The target is a TIGR02450 family Trp-rich protein from Betaproteobacteria: MPVRLNPRKLLLSKWTAVQPQHKEKHFLVTRVLLPDDPSQPITEVELEAVYTRRSRIIAWQALTDSSCWRQGWL

The starting design is an 82-residue minibinder: SKADDDLVEAVIDKVAPKADSLSKKDLAKLFRATALSEMKKNGMKKLSREAVEHLKPFAKALGLDFKALGLPVAPGAEDADD

Backbone model:
Amino acid sequence: MPVRLNPRKLLLSKWTAVQPQHKEKHFLVTRVLLPDDPSQPITEVELEAVYTRRSRIIAWQALTDSSCWRQGWL
Amino acid sequence: SKADDDLVEAVIDKVAPKADSLSKKDLAKLFRATALSEMKKNGMKKLSREAVEHLKPFAKALGLDFKALGLPVAPGAEDADD
């Protein structure tokens, strides 16, 4: 069964990159970007690398790719 | 600096995997013990401003109060409502 995520529940979730780059191994979802029209789906989250504190906005569905991400800080 | 980078990376790598399995009290103990061990390995007597700038937000993400950890910090490394 593929992992199913609810983007409304991703805030403060912890993630580990399967192949870390630039010392960016552990990540935290710091923001769930809500659409101006609440009838529209959530598409994006802000993901912050713990070590570098660098953030990027990604499509939340990217987190379902188990070749790239594991849930939790491992 | 390289020594700061190595310390911060080692602390995060040791502590982060325990974030959901240890109590806040035990996380604080692990954080402090790991930081002190890495300081000794790197010849540091006090945490630099650079190290604190990375470690303080990490402690906050764990729900910890960085100042309460009692780590030795260089003058000005954790000032002004830090």

The site comprises target strand residues K14, H26, L28, E48 and R53 and loop residues K23, K25, V50, Y51, W73 and L74. Binder helix 1 runs from target Y51 and K23 to W73 and K14, while helix 3 meets target V50, R53 and W73. Every structure and outcome here is computed, not measured. Each mutant is made from, and compared with, the best binder so far, called the template.

Changing E to K at position 53 and H to Y at position 54 hurts predicted binding. In helix 3, position 53 gives up a marginal contact with target R53, and position 54 goes from grazing target Y51 to resting against R53. These small shifts do not clearly explain the loss, and neither mutation is kept.

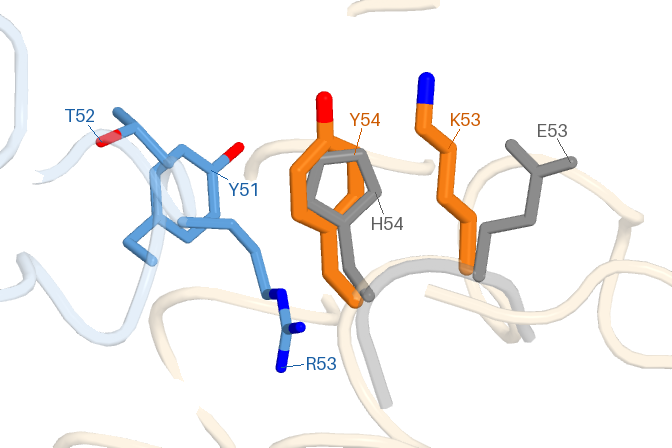
E to K at position 53 and H to Y at position 54, with old side chains gray, new ones orange, and target Y51, T52 and R53 blue. These views use one predicted model apiece and draw its polar contacts as dashes; the discussion ignores those that don't recur across predictions.

With D to E at position 5 and P to G at position 57 in place, predicted binding rises. Binder D5 hydrogen-bonds to target Y51, whereas the longer E5 lies against target K23, whose positive charge should suit it. Glycine keeps little of proline's contact with target R53, and binder F58 loses target W73. Removing proline may relax helix 3, but neither mutation is tested alone. This mutant becomes the template.

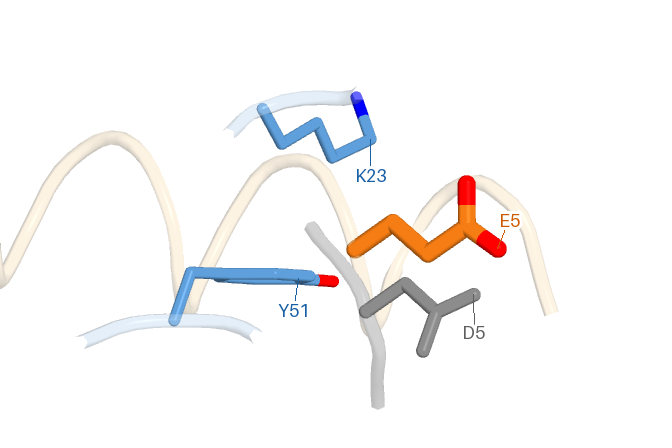
D to E at position 5, with target K23 and Y51.

K to Y at position 60 is expected to weaken the complex. Neither side chain holds a lasting contact with the target, but binder L62 loses its packing against target W73, which suggests an indirect effect on helix 3. The template keeps K60.

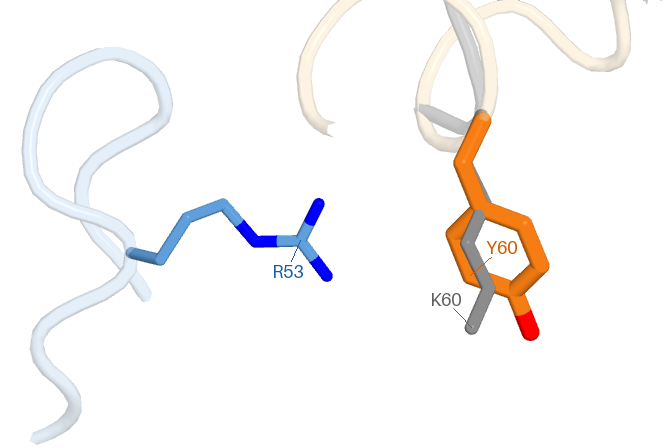
K to Y at position 60, with target R53.

Changing I to Y at position 12 and F to I at position 58 badly hurts predicted binding. In the template, I12 nestles against target H26, V50 and Y51, and F58 also covers V50. The mutant cannot be placed reliably on the target. Tyrosine may crowd this patch, or isoleucine may underfill it, and both are dropped.

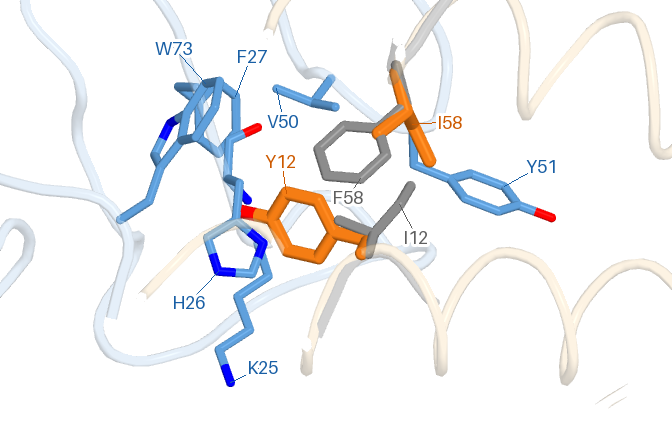
I to Y at position 12 and F to I at position 58, overlaid on the template's pose near target H26, V50, Y51 and W73.

With A to W at position 19 and G to E at position 57 in place, predicted binding stays about level. Tryptophan keeps alanine's contacts with target K14 and W73 and adds G72. Binder E57 forms a salt bridge with target R53, and binder H54 and F58 gain contacts too. However, E57 sits near the like-charged target E48, and binder D20 loses its salt bridge to target K14. Gains and losses plausibly cancel, and the template stands.

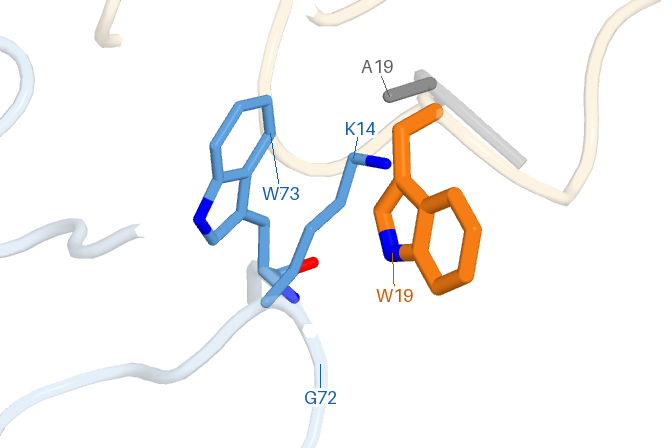
A to W at position 19, with target K14, G72 and W73.

A to I at position 61 is expected to strengthen the complex. Alanine only brushes target W73, while isoleucine reaches from helix 3 to pack against target V50, R53 and W73. The larger hydrophobic side chain probably fills space that a methyl group leaves open. I61 joins the template.

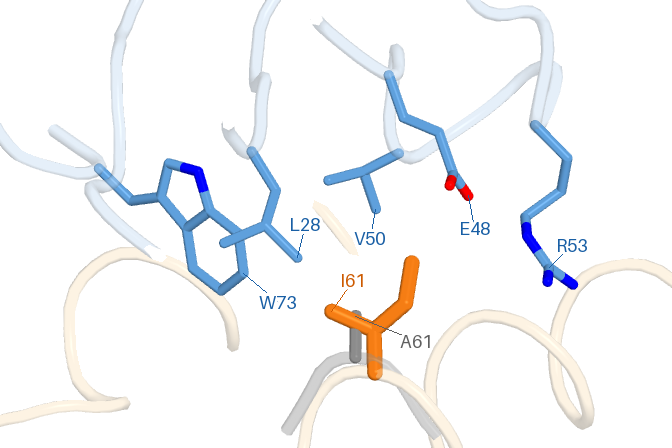
A to I at position 61, with target L28, E48, V50, R53 and W73.

Changing D to T at position 6 and E to R at position 9 severely hurts predicted binding. Binder D6 hardly meets target K23, but E9 forms a salt bridge with it and leans on target Y51. The mutant has no dependable placement and is set aside. Arginine facing lysine is the likely problem, although position 6 may contribute.

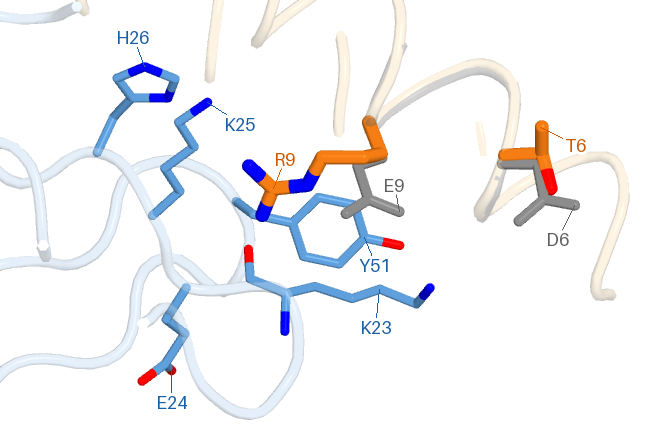
D to T at position 6 and E to R at position 9, overlaid on the template's pose near target K23, K25 and Y51.

With A to G at position 16 in place, predicted binding falls. Alanine's methyl group fits against target H26 and W73, whereas glycine only skims W73. Binder P17 picks up a contact with that tryptophan, apparently too little to compensate. Glycine may also loosen helix 1. A16 stays.

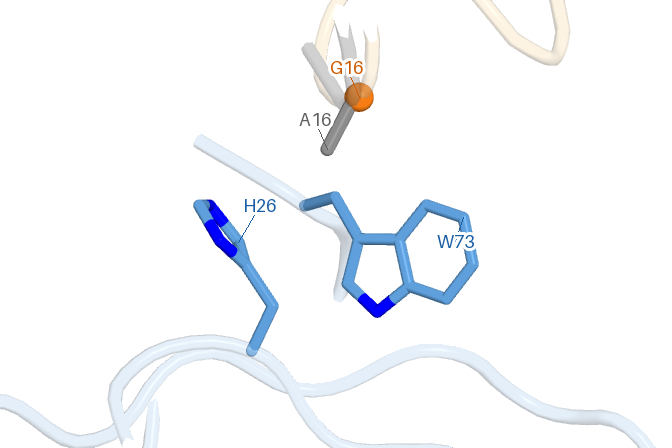
A to G at position 16, with target H26 and W73.

A to Y at position 16 with D to S at position 20 is expected to weaken the complex greatly. No trustworthy bound arrangement emerges, and the template is unchanged. Tyrosine may be too large for alanine's place by target H26 and W73, and serine cannot replace aspartate's salt bridge to target K14.

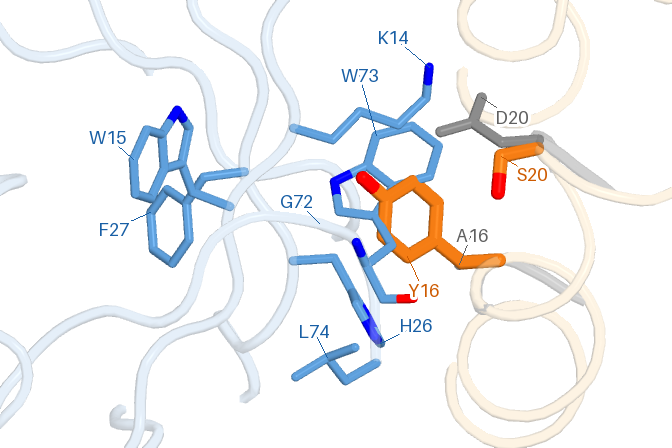
A to Y at position 16 and D to S at position 20, overlaid on the template's pose near target K14, H26 and W73.

Changing A to L at position 16 and D to Q at position 20 also badly hurts predicted binding. The mutant's placement is uncertain, and it is dropped. Leucine's chemistry should suit the rings of target H26 and W73, so its size is the likelier obstacle, but the charge facing target K14 is again removed at the same time.

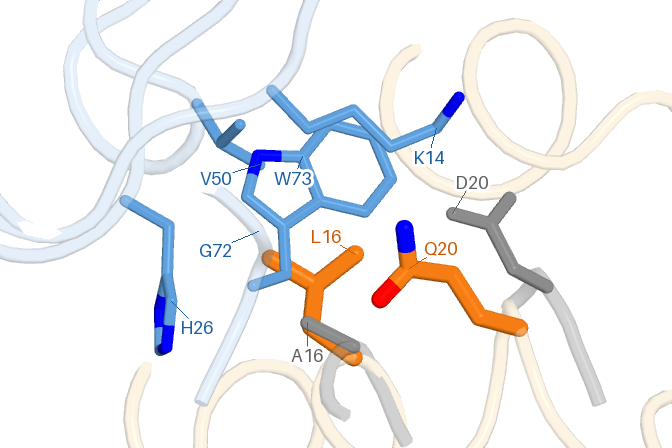
A to L at position 16 and D to Q at position 20, with target K14, H26 and W73.

With I to V at position 12 and L to K at position 62 in place, predicted binding falls steeply. There is no reliable model of the new contacts. Valine offers less surface to target H26, V50 and Y51, and lysine puts a charge where leucine rests on target W73. Either could undermine hydrophobic packing, and neither is kept.

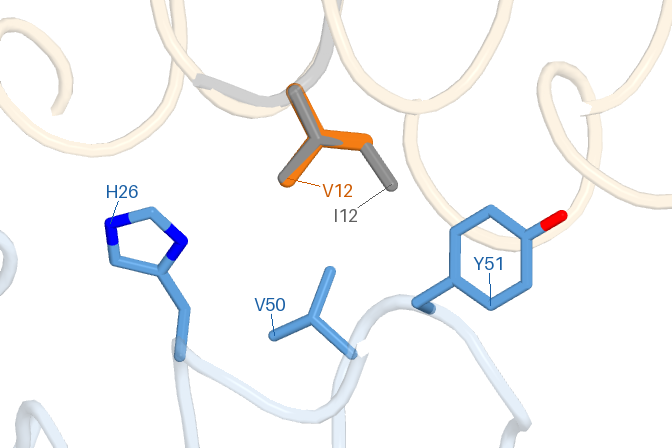
I to V at position 12, overlaid on the template's pose near target H26, V50 and Y51.

E to Q at position 9 with A to Y at position 16 is expected to leave the complex far weaker. This mutant also lacks a credible docking and is discarded. Glutamine removes the charge paired with target K23, while tyrosine probably crowds target H26 and W73. Binder D20 is intact here, which adds to the suspicion about bulk at position 16.

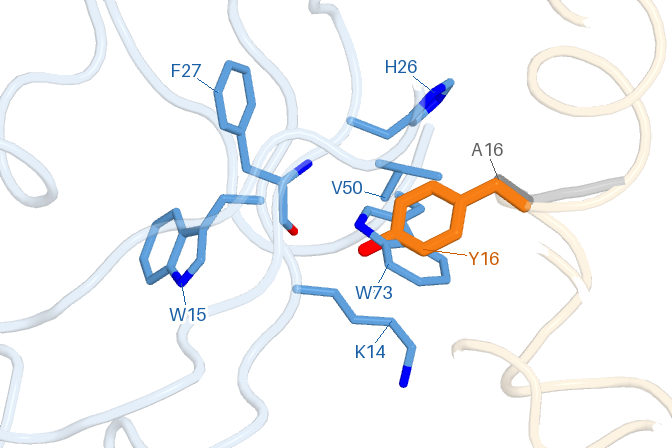
A to Y at position 16, overlaid on the template's pose near target K14, H26, V50 and W73.

Changing N to H at position 42 and E to K at position 53 helps predicted binding. Neither position, in helices 2 and 3 respectively, engages the target steadily before or after, so contacts do not explain the gain. K53 also appears in the poorer first mutant, with a different partner and template, and cannot be credited alone. Both mutations enter the template.

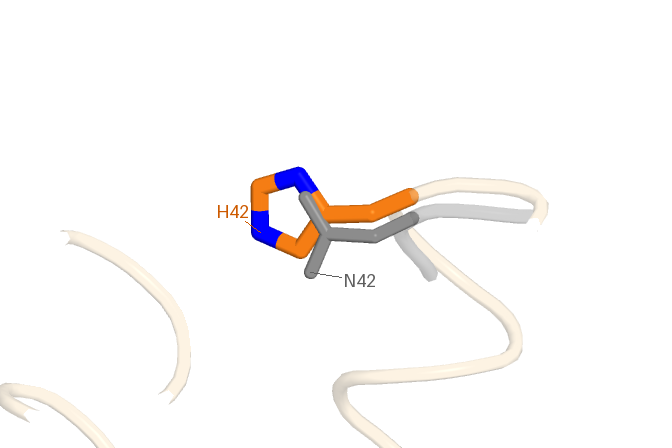
N to H at position 42, with no target residue near enough to draw.

With V to I at position 8 and G to P at position 57 in place, predicted binding drops. Isoleucine lies against target Y51 just as valine does. Proline regains its packing with target R53, but binder I61 loses target V50 and R53. A cost from proline would fit the earlier gain on its removal, though both comparisons include a second mutation. V8 and G57 stay.

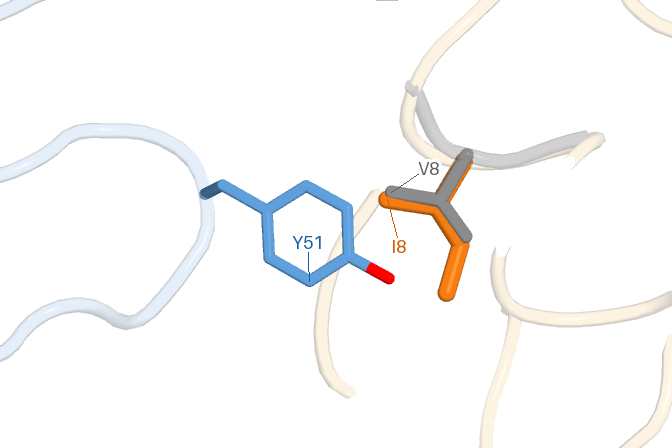
V to I at position 8, with target Y51.

D to H at position 13 with F to L at position 58 is expected to weaken the complex sharply. Aspartate only grazes target K25 and H26, and histidine packs against K25, but leucine retains little of phenylalanine's contact with target V50. Binder E9 and I12 also lose packing with target K23 and H26, respectively. Either the smaller residue at 58 or the loss of an acid near lysine could be responsible. Neither is carried forward.

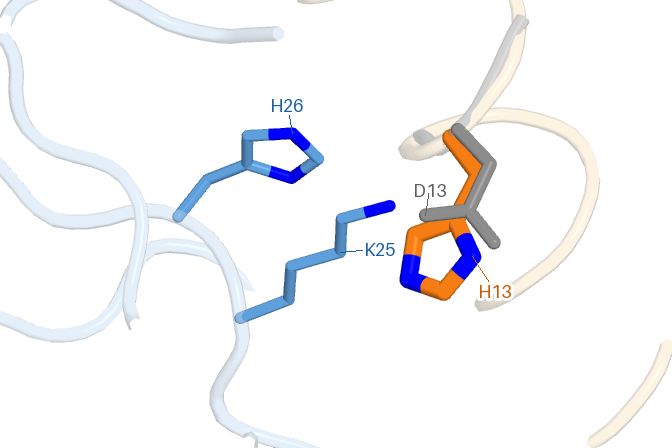
D to H at position 13, with target K25 and H26.

Changing D to S at position 20 and L to V at position 62 hurts predicted binding. Valine sits against target W73, which leucine scarcely reaches in this template. Serine, however, gives up the packing and salt bridge with target K14, and binder I12 loses target H26. These losses seem to outweigh the new contact, and the template holds.

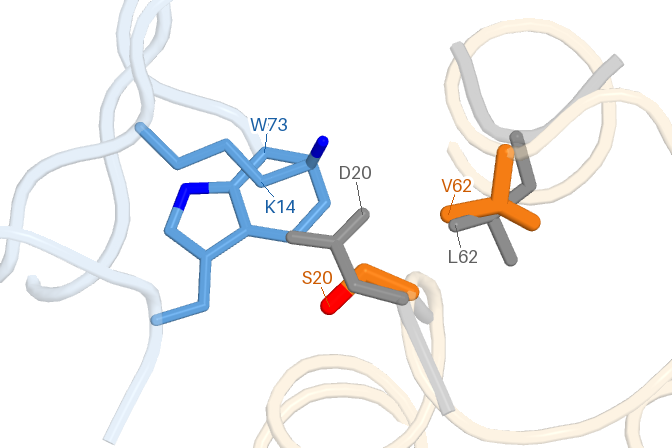
D to S at position 20 and L to V at position 62, with target K14 and W73.

With A to Q at position 16 in place, predicted binding falls a long way. The mutant has no well-defined position on the target and is rejected. As a lone mutation, it supports the inference that the space by target H26 and W73 is too tight for a long side chain, consistent with the leucine and tyrosine mutants.

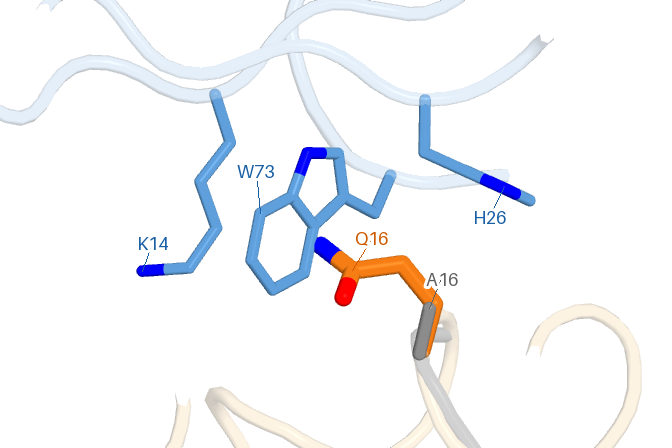
A to Q at position 16, overlaid on the template's pose near target K14, H26 and W73.

I to T at position 12 is expected to weaken the complex greatly. Where isoleucine packs against target H26, V50 and Y51, threonine only brushes H26 and V50, and binder E9 loses its packing with target K23. A shorter, more polar side chain apparently fills this patch poorly. I12 stays.

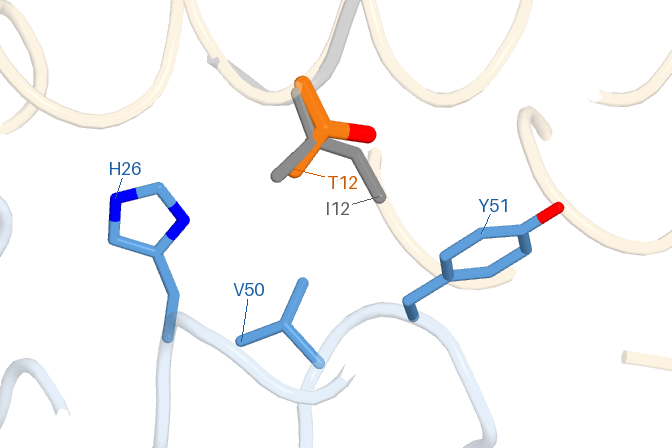
I to T at position 12, with target H26, V50 and Y51.

The best design overall carries D to E at position 5, N to H at position 42, E to K at position 53, P to G at position 57 and A to I at position 61. It is predicted to bind far better than the start, with a confidently modelled interface: SKADEDLVEAVIDKVAPKADSLSKKDLAKLFRATALSEMKKHGMKKLSREAVKHLKGFAKILGLDFKALGLPVAPGAEDADD

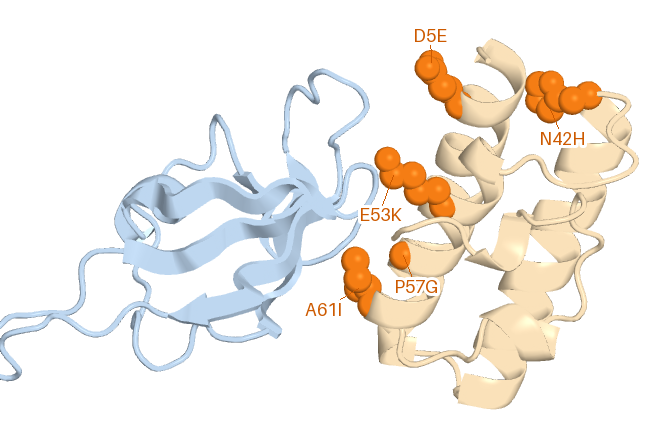
The final complex, with the target pale blue, the binder pale orange and side chains that differ from the start as orange spheres.

The predictions favor a closely fitted hydrophobic center flanked by acids. On binder helix 1, that means isoleucine at 12 against target H26, V50 and Y51, and alanine at 16 against target H26 and W73. Binder V8, P17 and A19 extend the packing to target Y51, L74 and W73, respectively. Binder E5 and E9 face target K23, and binder D20 pairs with target K14, although the evidence for these acids comes from double mutants. On helix 3, the clearest preference is isoleucine at 61 against target V50, R53 and W73, alongside binder F58 on target V50 and binder H54 hydrogen-bonded to the backbone of target Y51.

The predictions disfavor glycine or a large side chain at binder position 16, and every replacement tried at 12. With less certainty, because the mutations come in pairs, they also disfavor neutralizing or reversing the charge at 9, removing it at 20, a smaller aliphatic residue at 58, lysine at 62 and proline at 57.